# Minibinder edits against a Planctomycetaceae carboxypeptidase regulatory-like domain

Target, a carboxypeptidase regulatory-like domain-containing protein (possibly one domain of it): MLGNFPSRELLVSSCLFLLVGCGGSPDTGPELVDAGGTVKLSGEPLAHADLYFMPAAGTSGIGGTARSDESGNFTVNYGRGGTGLPAGNYVVTVSQRLMPDGTPVAVDDDRDPIESPAKEQLPEKYSNAEKSKVQAVVQPGQAIQIDLE

Starting binder, 75 residues: DLFPEMMRRMRGMPREFRQMMRRRMYSFMQSAMEEMREYRRRGERNEEEFMREIRSRMMEMMQRMMRMIEEFRRQ

Predicted complex (target, then binder):
């Protein structure tokens, strides 16, 4: 008793606390960093564009989406919820869909593209997930710049 | 087999995730239809091989989408 280390019960409790912590961690997802920036087409801000960030090899997570504003600025939302993305490299599709009256498709429009009257304004080399070679690097404190030709 | 399973699993997912998955599906459909039009324009005769390639790529795309769904569930 004079050597007063934490009792066996206290040590067991500490180990159990650590084990409980380890057992609860896998479903919290990867750490997200703020991800945002600007998108331009031929030097002009591209408003109301949909950007889909797909992780490249070696990048964690499931990717995310963004909608650019009137000035071509965007902030990425993670595909599971929340804002941001894991740091890393991404392939990006850039899409701009307009309704027949020229207004952008609503942000919350959940229709399948086949059922929507909206038409894609950008070439498939930007808007097609199998063809796009647009790349972005996501790092803490660095704005993303997407310049389409 | 994979397609009905994938569609069933997607119904409970957030809008953002579903939009990403739909972008992949729509992209594949556009590419496949373009290749089919080009194939017919060229007048090639090996239709069975061409369709086999299209089906193989569709299966790969669907398997990739199923892996994304599984990754979503782990997070």
């Amino acid at each position: 008793m004079l050597g007063n280390f934490p009792s066996r019960e206290l040590l067991v409790s500490s180990c159990l606390f650590l084990l409980v912590g380890c057992g609860g961690s896998p479903d919290t997802g990867p750490e997200l960093v703020d991800a945002g920036g600007t998108v331009k087409l031929s030097g002009e801000p591209l408003a109301h564009a949909d950007l889909y960030f797909m992780p490249a090899a070696g990048t964690s997570g499931i990717g995310g989406t963004a909608r650019s504003d009137e000035s071509g600025n965007f902030t990425v939302n993670y595909g599971r919820g929340g804002t941001g993305l894991p740091a890393g490299n991404y392939v990006v599709t850039v899409s701009q869909r307009l309704m027949p009256d020229g207004t952008p498709v609503a942000v919350d429009d959940d229709r399948d593209p086949i059922e929507s009257p909206a038409k894609e304004q950008l070439p498939e080399k930007y808007s097609n997930a199998e063809k796009s070679k647009v790349q972005a690097v996501v790092q803490p404190g660095q704005a993303i710049q997407i310049d389409l030709e | 087999d994979l397609f009905p399973e994938m569609m069933r699993r997607m119904r409970g997912m957030p809008r953002e995730f579903r939009q990403m998955m739909r972008r992949r599906m729509y992209s594949f459909m556009q590419s496949a239809m373009e290749e089919m039009r080009e194939y017919r324009r060229r007048g090639e005769r090996n239709e069975e091989e061409f369709m086999r390639e299209i089906r193989s790529r569709m299966m790969e795309m669907m398997q990739r989408m199923m892996r994304m769904i599984e990754e979503f569930r782990r997070q």

The binder's second helix lay across target strand residues Tyr52, Met54 and Thr65, between an acidic loop around Asp110 and a polar stretch from Ser127 to Lys131. Its third helix and tail reached target Ile62 and Arg80.

All structures were modeled, so every effect on binding is a prediction rather than a measurement. Each variant was built from and compared with the reference, the best design up to that point.

## Arg22Lys + Phe72Ala + Gln75Glu

For the binder carrying these edits, predicted association was disfavored relative to the reference. Lys22 kept the salt bridge to target Asp112 but lost arginine's bonds to Asp110. Ala72 left target Ile62, and Glu75 formed a salt bridge with Arg80 while losing Tyr78. The pose also shifted, obscuring the cause.

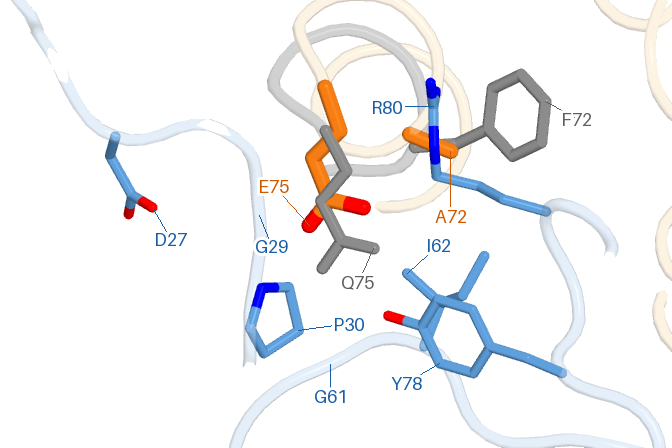
Gln75Glu and Phe72Ala near target Ile62, Tyr78 and Arg80, with old side chains gray, new ones orange and target residues blue. Only one of the repeated predictions is pictured each time, with dashes for its possible hydrogen bonds; a bond that most other predictions lack is treated as absent in the text.

## Glu71Gln

Introduced into the reference, Glu71Gln produced no net change in predicted binding. Both side chains rested against target Ile62, suggesting that this contact did not need a negative charge.

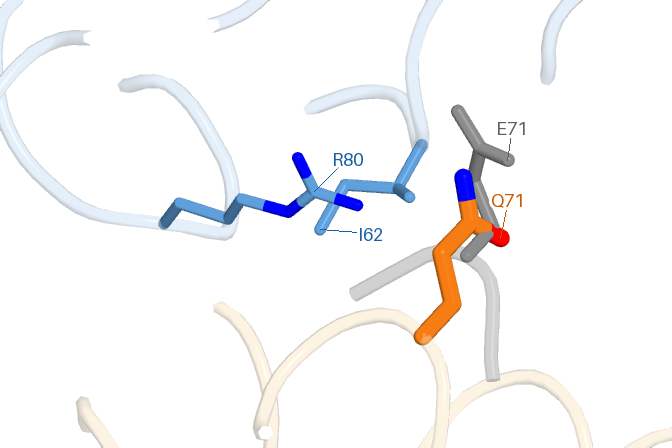
Glu71Gln beside target Ile62 and Arg80.

## Arg24Met + Phe72Ala + Gln75Glu

This mutant was expected to bind less avidly than the reference. Met24 lost arginine's contact with target Met54, and the pose moved. Ala72 still reached target Ile62 and Glu75 still hydrogen-bonded to Tyr78, so position 24 was a plausible but unproven cause.

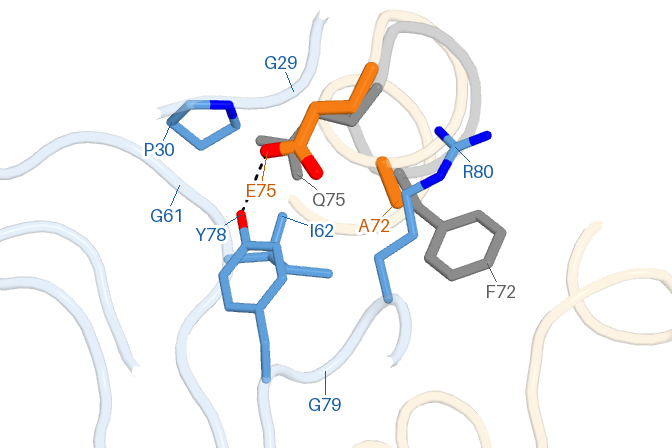
Gln75Glu and Phe72Ala near target Pro30, Ile62, Tyr78 and Arg80.

## Phe28Ile + Phe72Lys + Gln75Lys

The predicted effect of these edits was strongly unfavorable, and the binder could not be placed reliably. Phe28 had lain against target Glu130. The lysines added positive charge where the binder had met target Arg80, so repulsion may have contributed.

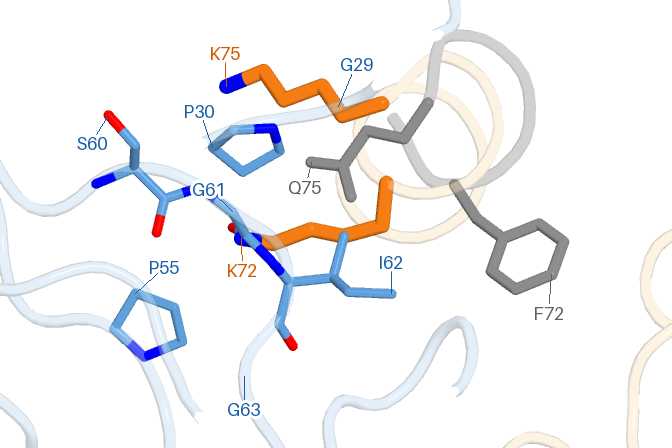
Gln75Lys and Phe72Lys overlaid on the reference pose, near target Pro30, Gly61 and Ile62.

## Glu16Trp + Arg18Tyr + Tyr26Phe

Under this variant, modeled interaction was heavily disfavored, with no dependable pose. The edits put a large ring by target Gly79, removed the charge paired with Asp110 and took a hydroxyl from the ring against Pro113. Their effects could not be separated.

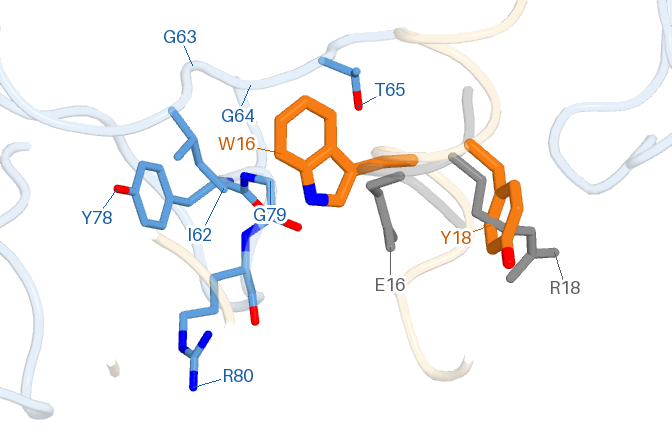
Glu16Trp and Arg18Tyr overlaid on the reference pose, with target Thr65, Gly79 and Arg80.

## Arg18Tyr

With Arg18Tyr alone, predicted association fell below that of the reference. Arg18 had formed a salt bridge with target Asp110, which the neutral tyrosine only grazed. Binder Arg22 lost its bridge to the same aspartate, suggesting that this loop needed positive partners.

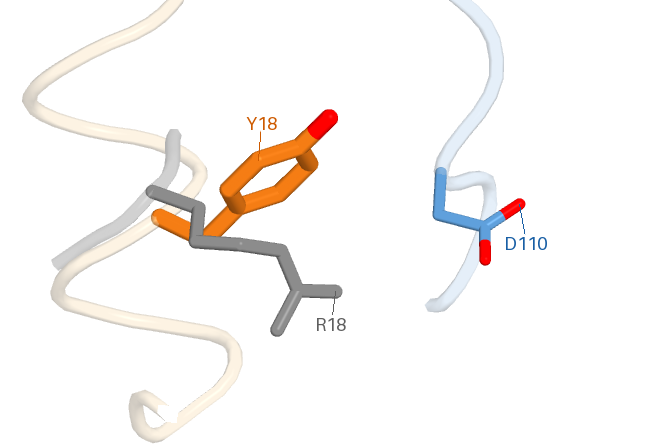
Arg18Tyr beside target Asp110.

## Arg22Leu + Glu71His + Phe72Val

Together, these edits produced a loss in predicted binding and left the pose uncertain. Leucine could not reproduce Arg22's salt bridges to target Asp110 and Asp112. That was a likely cost, although both other edits altered residues touching target Ile62.

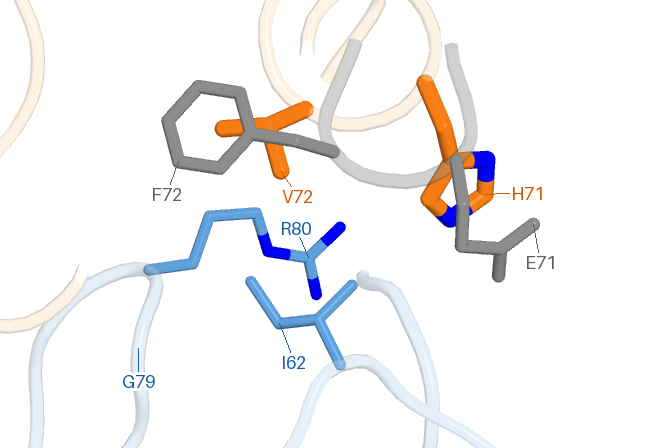
Phe72Val and Glu71His near target Ile62, Gly79 and Arg80.

## Met20Gln

The Met20Gln mutant was expected to bind far less avidly than the reference, and no reliable pose emerged. Met20 had lain over target Gly63, Gly64 and Thr65. Glycines leave a surface that a flexible, nonpolar chain can cover closely, and a polar amide was probably costly to bury there.

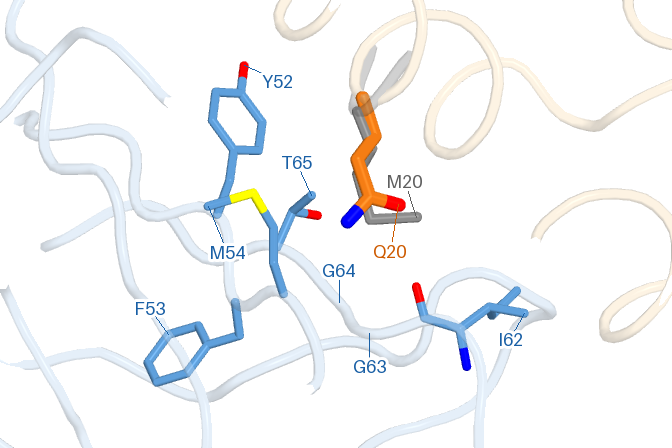
Met20Gln among target Tyr52, Gly63, Gly64 and Thr65.

## Tyr26Met + Met58Ala + Arg64Lys

The computed effect of this combination was favorable, and it became the reference. Met26 kept tyrosine's contact with target Pro113 and added Arg97. Binder positions 58 and 64, in the third helix, had no lasting target contact before or after. No single edit could be credited.

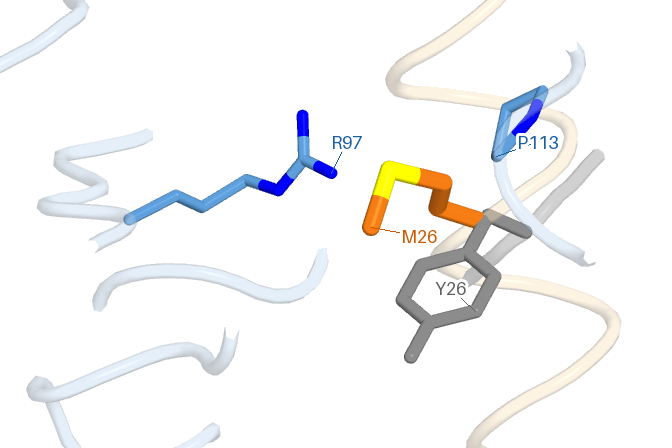
Tyr26Met beside target Arg97 and Pro113.

## Gln19Arg + Ser27Gly + Phe72His

Under these edits, predicted interaction was sharply disfavored and the pose unresolved. Gln19 had hydrogen-bonded to target Thr65 and the Val107 backbone, and Ser27 to Asn128 and Ala129. Glycine removed the hydroxyl and may have loosened the helix, while histidine brought polarity to target Ile62.

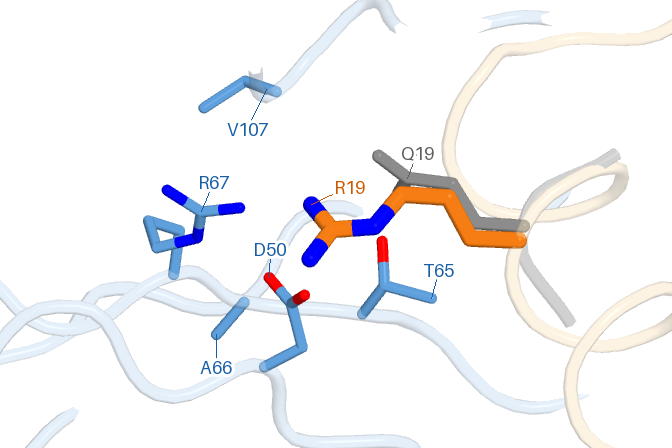
Gln19Arg overlaid on the reference pose, near target Thr65, Arg67 and Val107.

## Glu16Tyr + Phe17Leu + Phe72Trp

For this binder, modeled association was much weaker than for the reference, without a trustworthy pose. Glu16 had touched target Asn77 and Gly79, and both phenylalanines had met Ile62. As with Trp16, a ring at position 16 may have crowded the loop, but neither was tested alone.

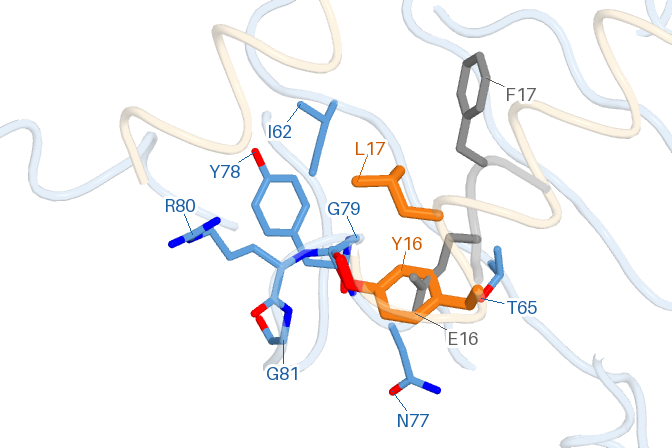
Glu16Tyr and Phe17Leu near target Ile62, Asn77 and Gly79.

## Pro4Asn + Met20Trp + Ser27Leu

Introduced into the reference, these edits produced a large predicted loss and no credible placement. Pro4 had made no stable target contact. Tryptophan may have overfilled Met20's space between target Tyr52 and Gly63, and leucine lacked the hydroxyl that Ser27 had offered target Ala129.

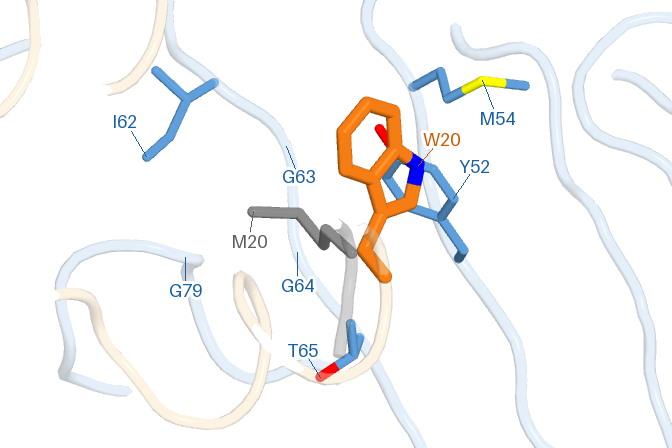
Met20Trp overlaid on the reference pose, among target Tyr52, Gly63, Gly64 and Thr65.

## Pro14Ala + Arg23Glu + Glu71Arg

This mutant was expected to bind much less avidly, and its pose was undetermined. Pro14 had touched target Arg80, and Glu71 had touched Ile62. Arg23 had lain against target Tyr52 and bonded to Ser95, Glu120 and Ser127. Glutamate offered less surface there and might have repelled Glu120.

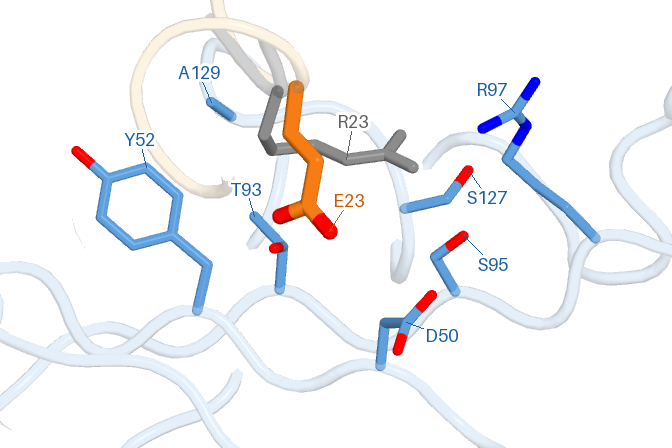
Arg23Glu overlaid on the reference pose, near target Tyr52, Ser95, Arg97 and Ser127.

## Arg23Trp + Glu71Arg + Gln75Glu

The predicted effect of this set was favorable, making it the reference. Trp23 gave up the salt bridge to target Glu120 but kept the Ser127 backbone bond and spread across Tyr52, Thr93, Ser95, Arg97 and Pro113. Its broad, neutral ring also removed a like charge beside Arg97.

Arg71 added a hydrogen bond to the target Gly61 backbone, and Glu75 retained the bond to Tyr78. Both had appeared in poorer variants, which pointed toward Trp23 without isolating it.

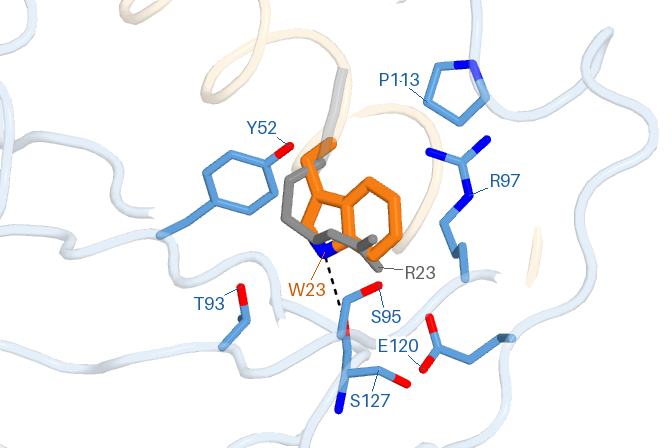
Arg23Trp among target Tyr52, Thr93, Ser95, Arg97, Pro113 and Ser127.

## Phe17Leu + Arg24Met + Glu75Gln

Under this variant, modeled interaction was disfavored. Leu17 kept target Ile62 but lost Gly79, and binder Met68 also left Ile62. Yet Met24 engaged target Met54, which arginine had only brushed, and Gln75 regained a backbone bond to Arg80. These mixed changes did not clearly explain the loss.

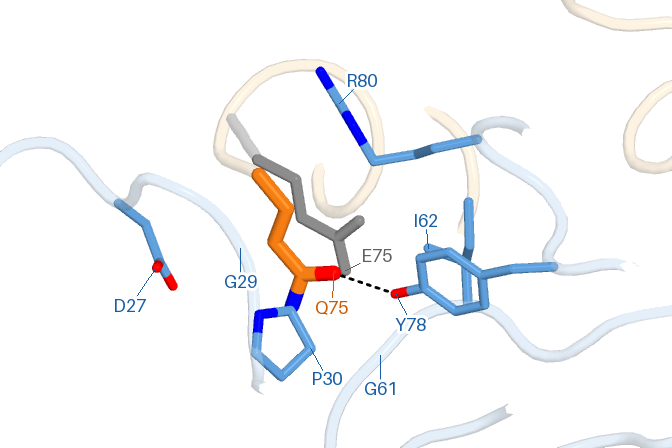
Glu75Gln near target Gly29, Pro30, Tyr78 and Arg80.

## Met26Tyr

With tyrosine restored, predicted association was favored over the reference, and the edit was kept. Both residues touched target Pro113 and Ile114, while binder Arg22 gained contact with Asp112. A flat ring may have covered the proline better. The earlier gain might therefore have come from Met58Ala or Arg64Lys, although the neighboring position 23 had since changed.

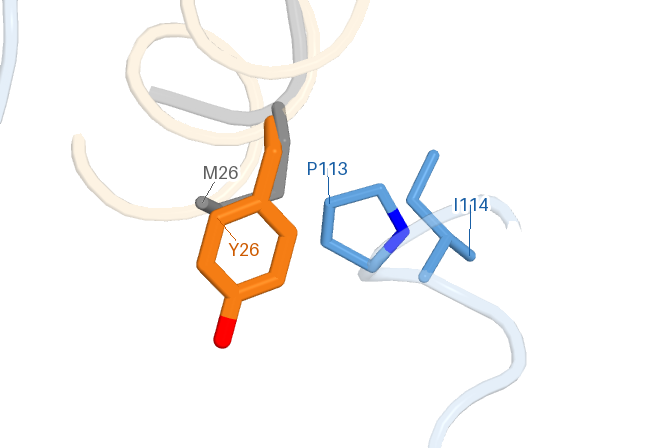
Met26Tyr against target Pro113 and Ile114.

## Phe72Ala

Introduced alone, Phe72Ala produced no net change in predicted binding and was not kept. Alanine preserved the contacts with target Ile62 and Arg80, including the backbone hydrogen bond, and binder Arg71 settled against Gly61 and Ile62. The ring appeared dispensable in this background.

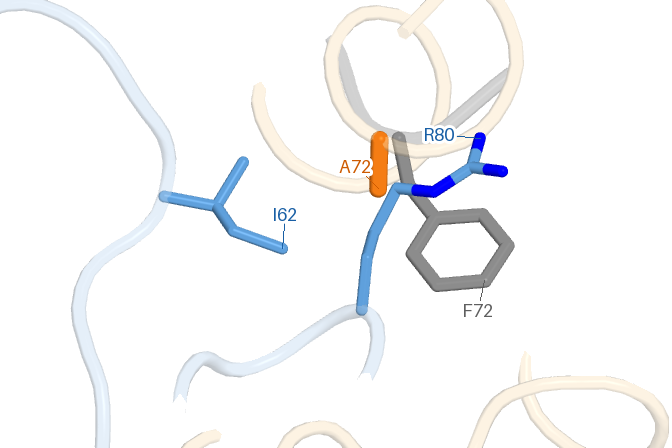
Phe72Ala beside target Ile62 and Arg80, with the previous binder overlaid on the new pose.

## The final design

The best design carried Arg23Trp + Met58Ala + Arg64Lys + Glu71Arg + Gln75Glu. It was predicted to bind far better than the starting binder, with a confidently modeled interface.

Final binder: DLFPEMMRRMRGMPREFRQMMRWRMYSFMQSAMEEMREYRRRGERNEEEFMREIRSRAMEMMQKMMRMIERFRRE

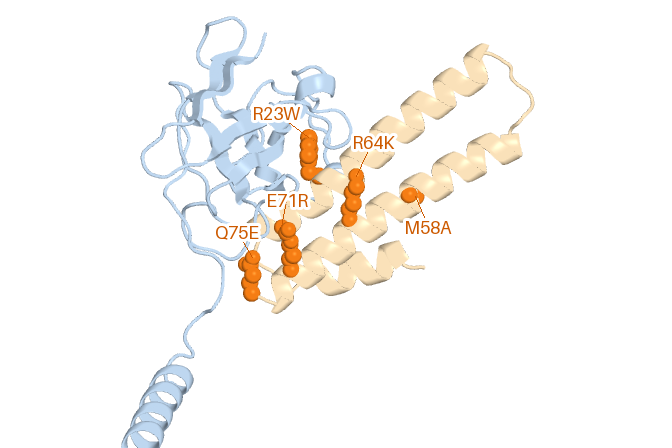
The final complex, with the target pale blue, the binder pale orange and side chains that differ from the start as orange spheres.

## What the predictions favor at this site

The predictions favored a nonpolar center on the binder's second helix: Met20 over target Gly63 and Gly64, Trp23 between Tyr52 and Pro113, and Tyr26 against Pro113 and Ile114. Around it, they favored arginines at 18 and 22 facing target Asp110 and Asp112, and a small hydrogen-bonding Ser27 at Asn128 and Ala129. Single edits supported positions 18, 20 and 26; the rest relied on combined edits and contacts.

The binder's far end was more tolerant. Position 72 accepted alanine, and Arg71 and Glu75 supplied hydrogen bonds to target Gly61 and Tyr78.

The clearest things to avoid were a polar amide at binder position 20 and loss of the charge at 18. With less certainty, the predictions also disfavored rings at 16 and 20, glutamate at 23, lysines near target Arg80, and replacing binder Phe17, Arg22, Arg24 or Ser27.